# Substitutions in a minibinder against a rhodanese domain-containing protein

The starting design is a 72-residue minibinder modelled against a rhodanese domain-containing protein from Pseudomonadota. All structures and binding outcomes here are computational predictions, and none has been measured.

Target: MSLSRLSVALLLSLGSTIAVAAEPVPLPDGYRLQHYRAPTPAKLPGATVLDSQTLQALIAIHHPLLLDVMAANRVPDAAGGSRWVPATPRRDLPGSVWLPNVGYGELEPAIEQYFRRQLERLSGGDLDRPLVFYCLRDCWMSWNAARRALSYGYRAVYWYPDGSDGWQEAGLPLVDAVPAPL

Starting binder: MTREERRRRRRERLRLQIEVLREYFKAMGVPEDLEGLLDYLLEEVGEVDEDDSLLPSNDEVRILARRYLKSR

Predicted structure:
Amino acid sequence: MSLSRLSVALLLSLGSTIAVAAEPVPLPDGYRLQHYRAPTPAKLPGATVLDSQTLQALIAIHHPLLLDVMAANRVPDAAGGSRWVPATPRRDLPGSVWLPNVGYGELEPAIEQYFRRQLERLSGGDLDRPLVFYCLRDCWMSWNAARRALSYGYRAVYWYPDGSDGWQEAGLPLVDAVPAPL
Amino acid sequence: MTREERRRRRRERLRLQIEVLREYFKAMGVPEDLEGLLDYLLEEVGEVDEDDSLLPSNDEVRILARRYLKSR
Repeated sequence: MSLSRLSVALLLSLGSTIAVAAEPVPLPDGYRLQHYRAPTPAKLPGATVLDSQTLQALIAIHHPLLLDVMAANRVPDAAGGSRWVPATPRRDLPGSVWLPNVGYGELEPAIEQYFRRQLERLSGGDLDRPLVFYCLRDCWMSWNAARRALSYGYRAVYWYPDGSDGWQEAGLPLVDAVPAPL
Repeated sequence: MTREERRRRRRERLRLQIEVLREYFKAMGVPEDLEGLLDYLLEEVGEVDEDDSLLPSNDEVRILARRYLKSR
């Protein structure tokens, strides 16, 4: 019985070396305007921050709108409007509505109008409807979209920073997604 | 593939994306200094690490390009 206990002790000591290596990410004065795939803050003023466990509880109790804000390409159509053409297939949380491009810090007018219309349609105009915003881990677009929803007057705004990455890591299923139409 | 090779590939993909989006940039005027715009986009978009299959959306490219042109 020579050394397996020493191996366990070494693994435990490595686990206890989890230091505060990550510096806190500062809150911007307004929106993140560039470099959206970067570490995000721990907080979003006015919103409730979720992890995978608290999100599952929220879903079971309150049936929130789950809003995937992962980006997609927007291309013109023959009628002079636009449509979504995702660059890669998107999989998101079951029951989500995918609203691409609403998480840029500066929104083009057509996208801000789209975001407002979709939120009003989905919430039925109820500013107390729980809204959960997410995309990927280390993706500022969900932070921005949640903050913008607060600026529109929505009062029950939640942010899920781990996004579809965290959901999958928790062993939870993802499903094929289609963007809500422009 | 090295980090530098991934960066070069990403830059080439951004160049193609700008050329495909030329009609969208018509009113702004795509700058004659395309290399300066590409440097700006690479810095502002950031890097996608080892699996460099993702590009910024063409909305992101338009927004950042508009910002670059205003800053000149």

The binder rests mainly on its third helix, facing a surface made largely of target loops. Along this helix, Asn58 hydrogen-bonds to target Asn73 and Arg74, Glu60 lies against target Tyr36 and Tyr104, and Ile63 covers target Tyr104, Glu106 and Glu108. Salt bridges join binder Asp59 to target Arg74, binder Arg62 and Arg66 to target Glu108, and binder Arg67 to target Glu106. In the preceding loop, binder Ser57 hydrogen-bonds to target Tyr104, while Glu44 in the second helix meets target Gln34 and His35.

## Trial 1: L54R

L54R is expected to reduce affinity sharply. Binder Leu54, a loop residue, only grazes target Thr88, yet the arginine variant has no reliable pose. That faint contact does not explain the loss, though the site may suit a hydrophobic side chain better than a charged one. The starting design remains the running best.

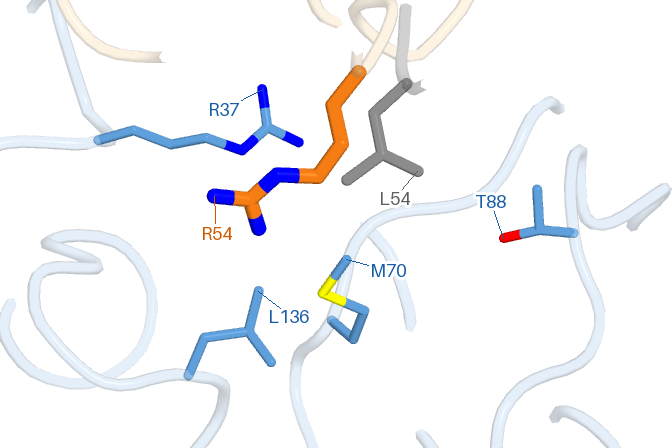
L54R laid onto the earlier pose near target Arg37, Met70, Thr88 and Leu136, with the old side chain gray, the new one orange and target residues blue. Throughout, dashed lines are the polar contacts of just the one model drawn; the discussion ignores those that don't recur across predictions.

## Trial 2: R62L

R62L performs about level with the running best in silico. Binder Arg62 pairs with target Glu108 but also sits near the like-charged target Arg74, whereas leucine merely brushes Glu108. Losing an attraction and a repulsion together may roughly cancel. Arg62 stays.

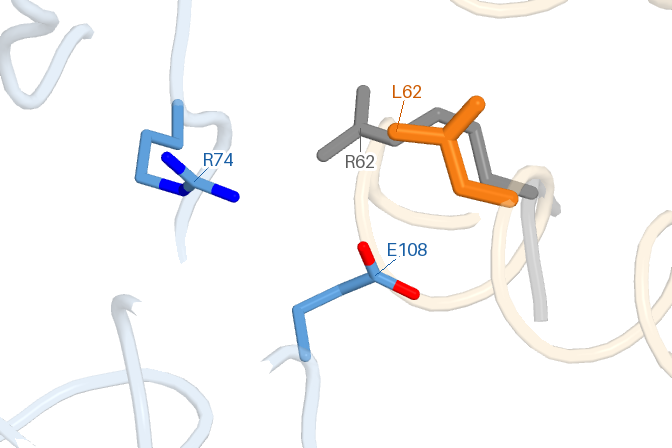
R62L beside target Arg74 and Glu108.

## Trial 3: S57R

With S57R, the binder underperforms in silico. Arginine reaches target Ala71, Ala72 and Ala87 but gives up serine's hydrogen bond to target Tyr104, and binder Glu44 stops packing against target Gln34. The new packing apparently cannot make up for these losses, and the substitution is dropped.

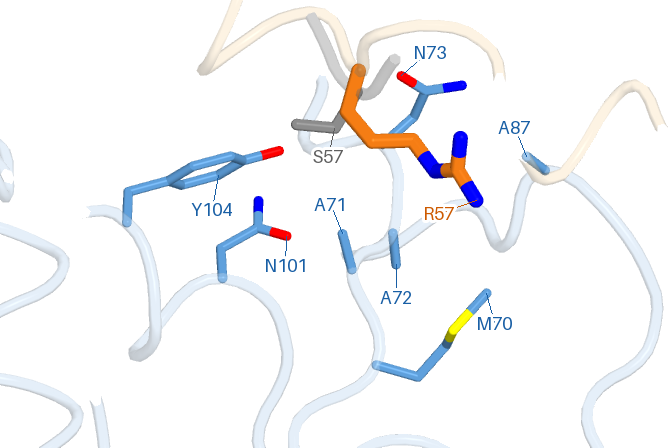
S57R among target residues including Ala71, Ala72, Ala87 and Tyr104.

## Trial 4: D59E

A large drop in predicted affinity follows D59E. Binder Asp59 both pairs with target Arg74 and hydrogen-bonds to target Asn101, and the glutamate variant cannot be placed with confidence. Since the charge is unchanged, the extra methylene probably moves the carboxylate out of register with these partners. Asp59 stays.

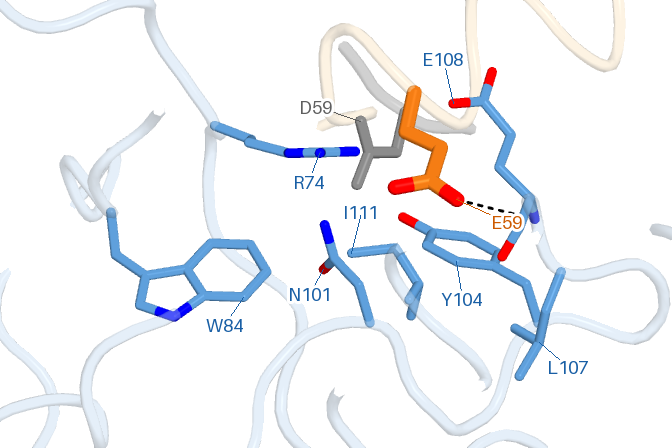
D59E with nearby target residues including Arg74, Asn101 and Glu108.

## Trial 5: S57D/I63R

S57D/I63R underperforms badly in silico and is discarded. It replaces the binder hydroxyl that bonds to target Tyr104 and the hydrophobic side chain that covers that residue, and no dependable pose emerges. Either new charge could be responsible.

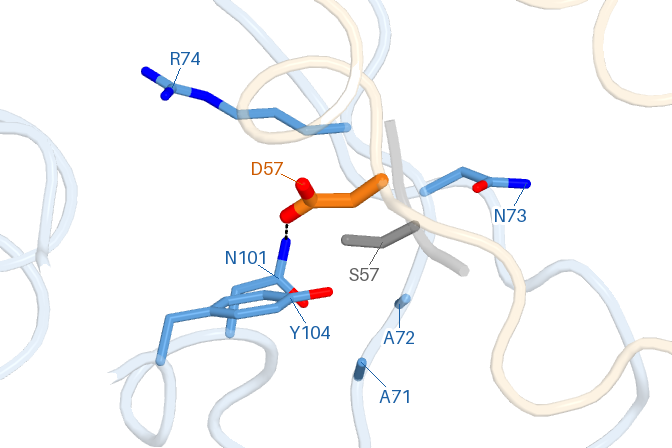
S57D near target Ala71, Ala72, Asn73, Arg74, Asn101 and Tyr104.

## Trial 6: E44I/R66W

E44I/R66W is expected to reduce affinity greatly. Binder Glu44 lies against target Gln34 and makes a backbone hydrogen bond with target His35, while binder Arg66 pairs with target Glu108. Tryptophan cannot form that salt bridge, but the variant's pose is uncertain and the two effects cannot be separated. Neither is kept.

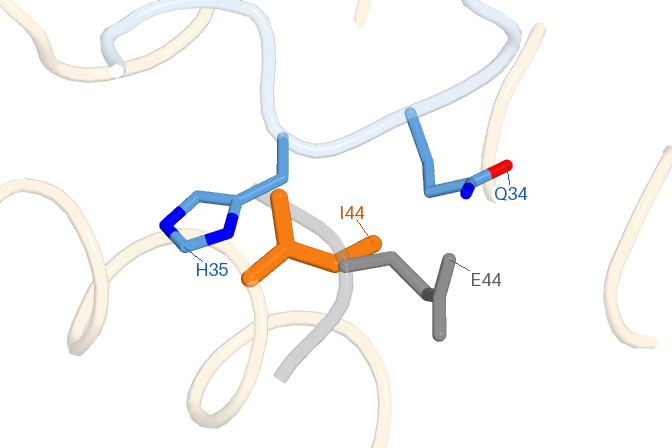
E44I laid onto the earlier pose beside target Gln34 and His35.

## Trial 7: Y24F/R67K

Y24F/R67K underperforms the running best in silico. Binder position 24, in the first helix, makes no lasting target contact either way. Lys67 retains the salt bridge to target Glu106 but loses arginine's packing and backbone hydrogen bond with target Leu33. This suggests the guanidinium supplies more than charge, although an indirect effect of Phe24 remains possible. Both are dropped.

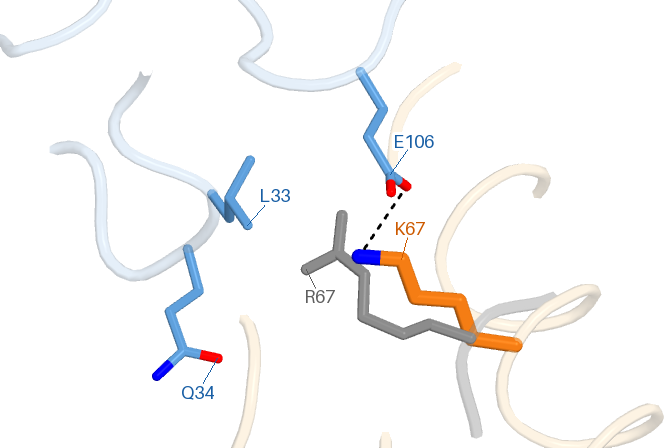
R67K near target Leu33, Gln34 and Glu106.

## Trial 8: S57T

S57T is expected to enhance affinity. Threonine preserves the hydrogen bond to target Tyr104 and adds packing against target Ala71, Ala72 and Asn73, while binder Asn58 gains a hydrogen bond to Asn73. The added methyl plausibly fills spare room without sacrificing the hydroxyl. This variant becomes the running best.

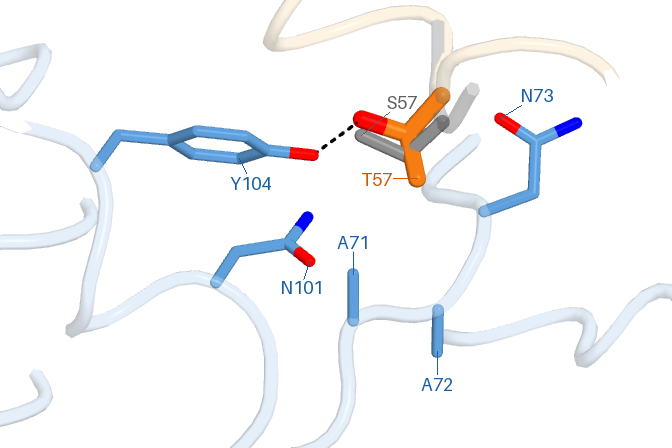
S57T near target Ala71, Ala72, Asn73, Asn101 and Tyr104.

## Trial 9: E60H

Predicted affinity falls with E60H. Histidine lies against target Tyr36 and Tyr104 just as glutamate does, though binder Asn58 loses its new hydrogen bond to target Asn73. The contacts at position 60 itself do not explain the decline. Glu60 stays.

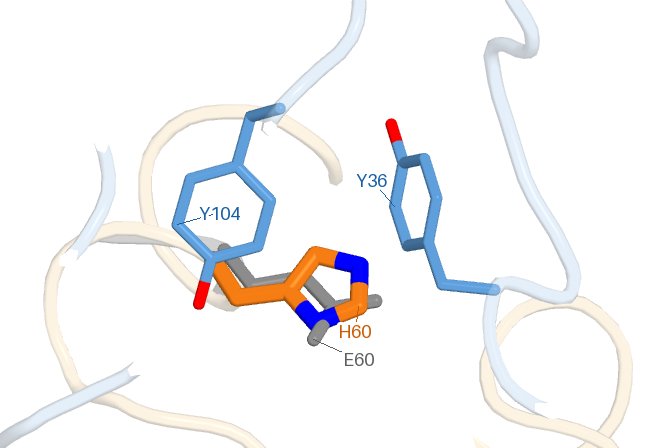
E60H beside target Tyr36 and Tyr104.

## Trial 10: I63A

I63A underperforms by a wide margin in silico. In the running best, binder Ile63 rests on target Tyr104 and Glu106, and the alanine variant finds no trustworthy pose. A lone methyl is probably too small to cover this patch, and Ile63 is retained.

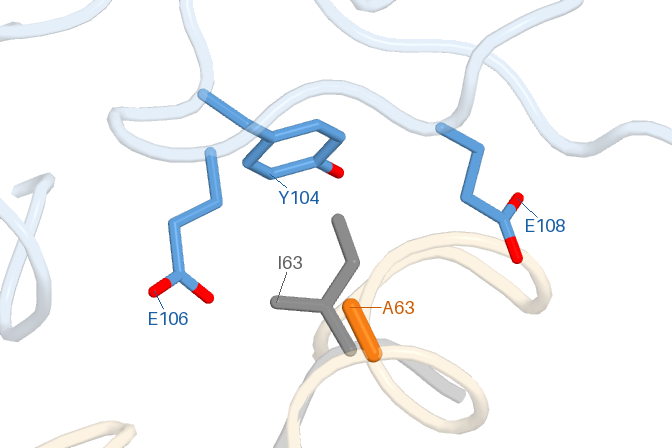
I63A laid onto the earlier pose near target Tyr104, Glu106 and Glu108.

## Trial 11: T57Y/R67K

T57Y/R67K is expected to reduce affinity steeply, and its pose is unreliable. Tyrosine may be too bulky for the space binder Thr57 occupies beside target Ala71, Ala72 and Tyr104. Lysine could also forfeit the target Leu33 contacts again, so neither substitution can be singled out. The pair is discarded.

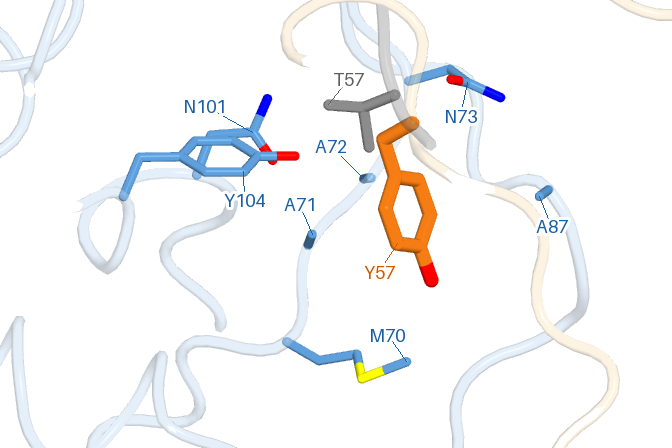
T57Y among target residues including Ala71, Ala72, Asn73 and Tyr104.

## Trial 12: I63N

With I63N, predicted affinity drops heavily and no convincing pose remains. Asparagine is closer to isoleucine in size than alanine is, but it is polar. Together, the two variants suggest that packing on target Tyr104 and Glu106 needs both bulk and hydrophobic character. Ile63 stays.

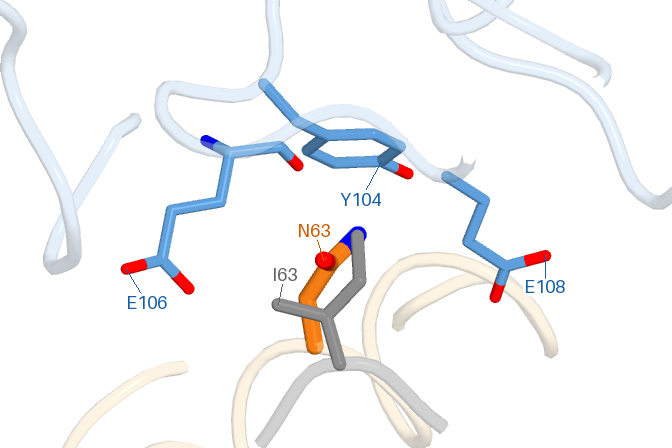
I63N near target Tyr104, Glu106 and Glu108.

## Trial 13: E44Q/S53P

E44Q/S53P outperforms the running best in silico by a large margin. Binder Gln44 keeps glutamate's contacts with target Gln34 and His35. In the binder loop, Pro53 packs against target Leu136, where serine had no stable contact. Binder Asp52 gains a salt bridge to target Arg37, and binder Leu54 now meets target Tyr36, although binder Thr57 and Asn58 lose some contact with target Asn73.

Proline may stiffen the loop in a shape that fits the target, but neither substitution is tested alone. Both join Thr57 in the new running best.

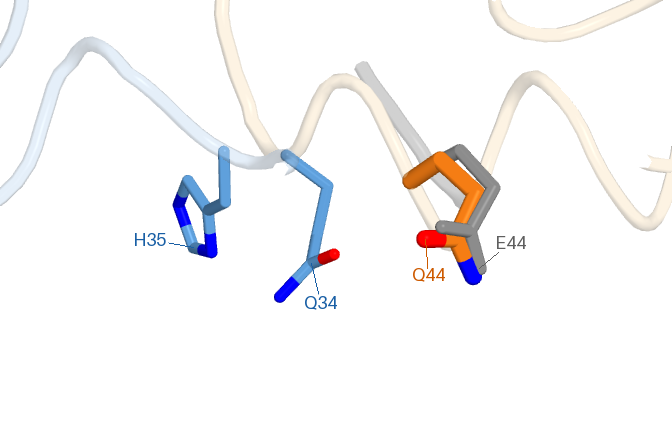
E44Q beside target Gln34 and His35.

## Trial 14: K70A

K70A leaves predicted affinity essentially unchanged. Neither lysine nor alanine at this position, late in the binder's third helix, holds a contact with the target, which likely explains the indifference. The substitution is not carried forward.

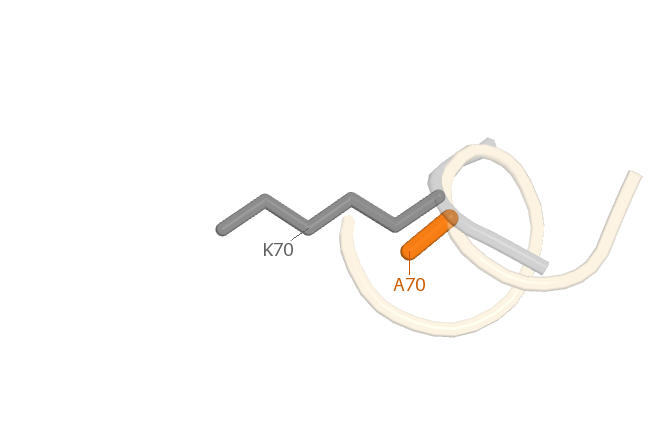
K70A, with no target residue close enough to be drawn.

## Trial 15: E60H/R66K

E60H/R66K is expected to reduce affinity. Binder His60 again lies against target Tyr36 and Tyr104, while binder Lys66 loses arginine's salt bridge to target Glu108. A few contacts appear elsewhere but apparently do not compensate. Because E60H underperforms alone in an earlier background, the share due to lysine is unclear. Neither is kept.

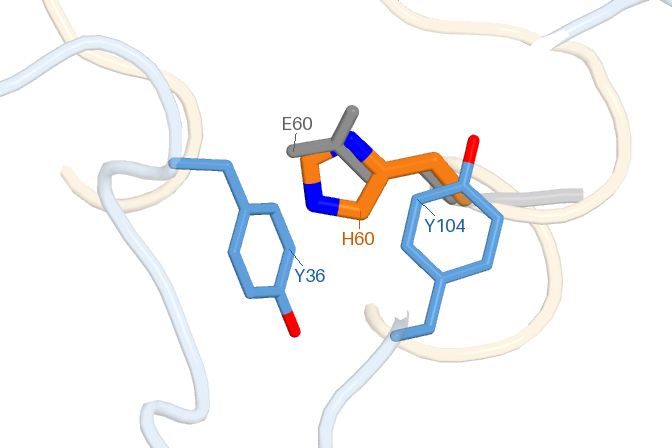
E60H near target Tyr36 and Tyr104.

## Trial 16: L64Y

In silico, L64Y roughly matches the running best. Leu64, in the binder's third helix, only skims target Leu33 and Gln34. Tyrosine packs against Gln34, and binder Arg67 gains packing on Leu33, but these contacts bring no clear predicted benefit. Leu64 stays.

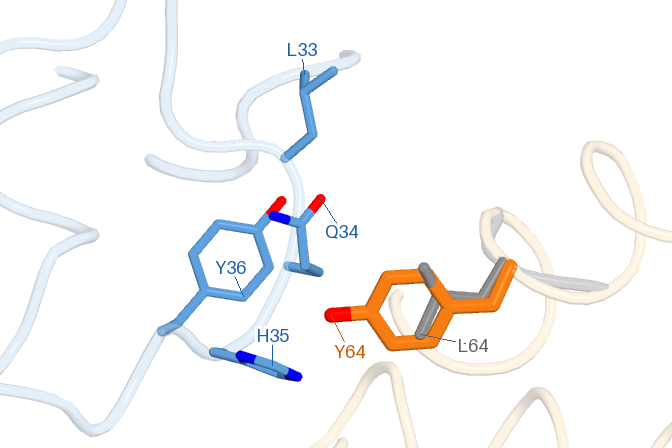
L64Y near target Leu33, Gln34, His35 and Tyr36.

## Trial 17: D52E

D52E underperforms severely in silico. Binder Asp52 pairs with target Arg37, whereas glutamate holds no target contact. Binder Pro53 also leaves target Leu136, and binder Leu54 leaves target Tyr36 and Arg37. The shorter carboxylate side chain seems to anchor this whole stretch of loop, and it is retained.

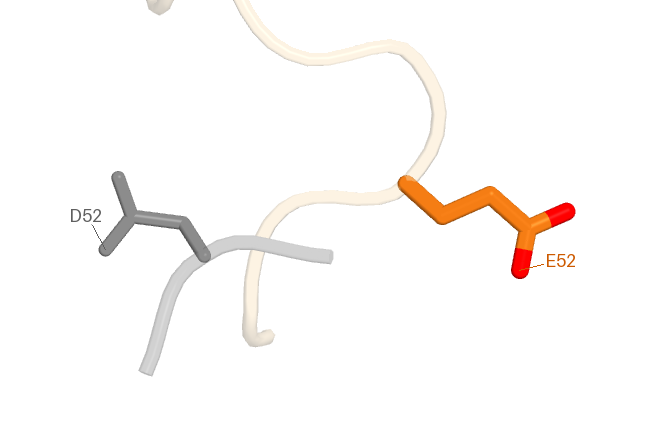
D52E with the old binder laid onto the new pose and no target residue close enough to be drawn.

## The final design

The overall best is the trial 13 design, carrying E44Q/S53P/S57T. It far outperforms the starting design in silico, and its interface is predicted with confidence.

Final binder: MTREERRRRRRERLRLQIEVLREYFKAMGVPEDLEGLLDYLLEQVGEVDEDDPLLPTNDEVRILARRYLKSR

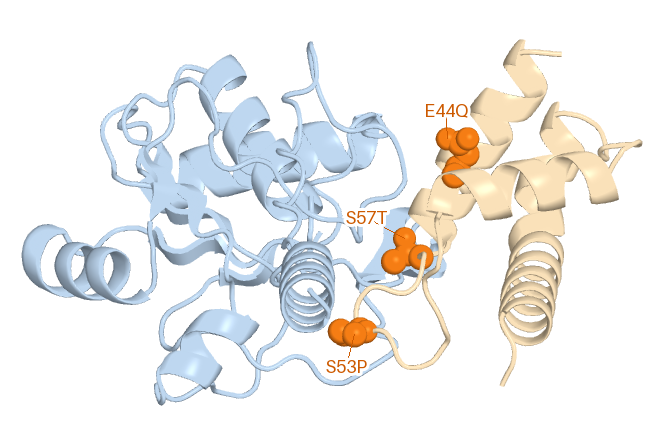
The final complex, with the target pale blue, the binder pale orange and side chains that differ from the start as orange spheres.

## What this target wants

The predictions favor a binder that engages the target with both its third helix and the preceding loop. In the helix, they favor hydrophobic Ile63 over target Tyr104, short acidic Asp59 against target Arg74 and Asn101, and glutamate over histidine at 60. Arginines at 66 and 67 pair with target Glu108 and Glu106, though neither is tested alone.

In the loop, the predictions favor Asp52 against target Arg37 and Leu54 against target Tyr36, Arg37, Met70, Cys139 and Met141. Position 57 suits a small hydroxyl-bearing side chain that bonds to target Tyr104, with threonine preferred. Pro53, on target Leu136, is favored together with Gln44.

The models argue against lengthening either aspartate, placing arginine at 54 or 57, and making position 63 small or polar. Binder positions 62, 64 and 70 tolerate the substitutions tried, without predicted gain.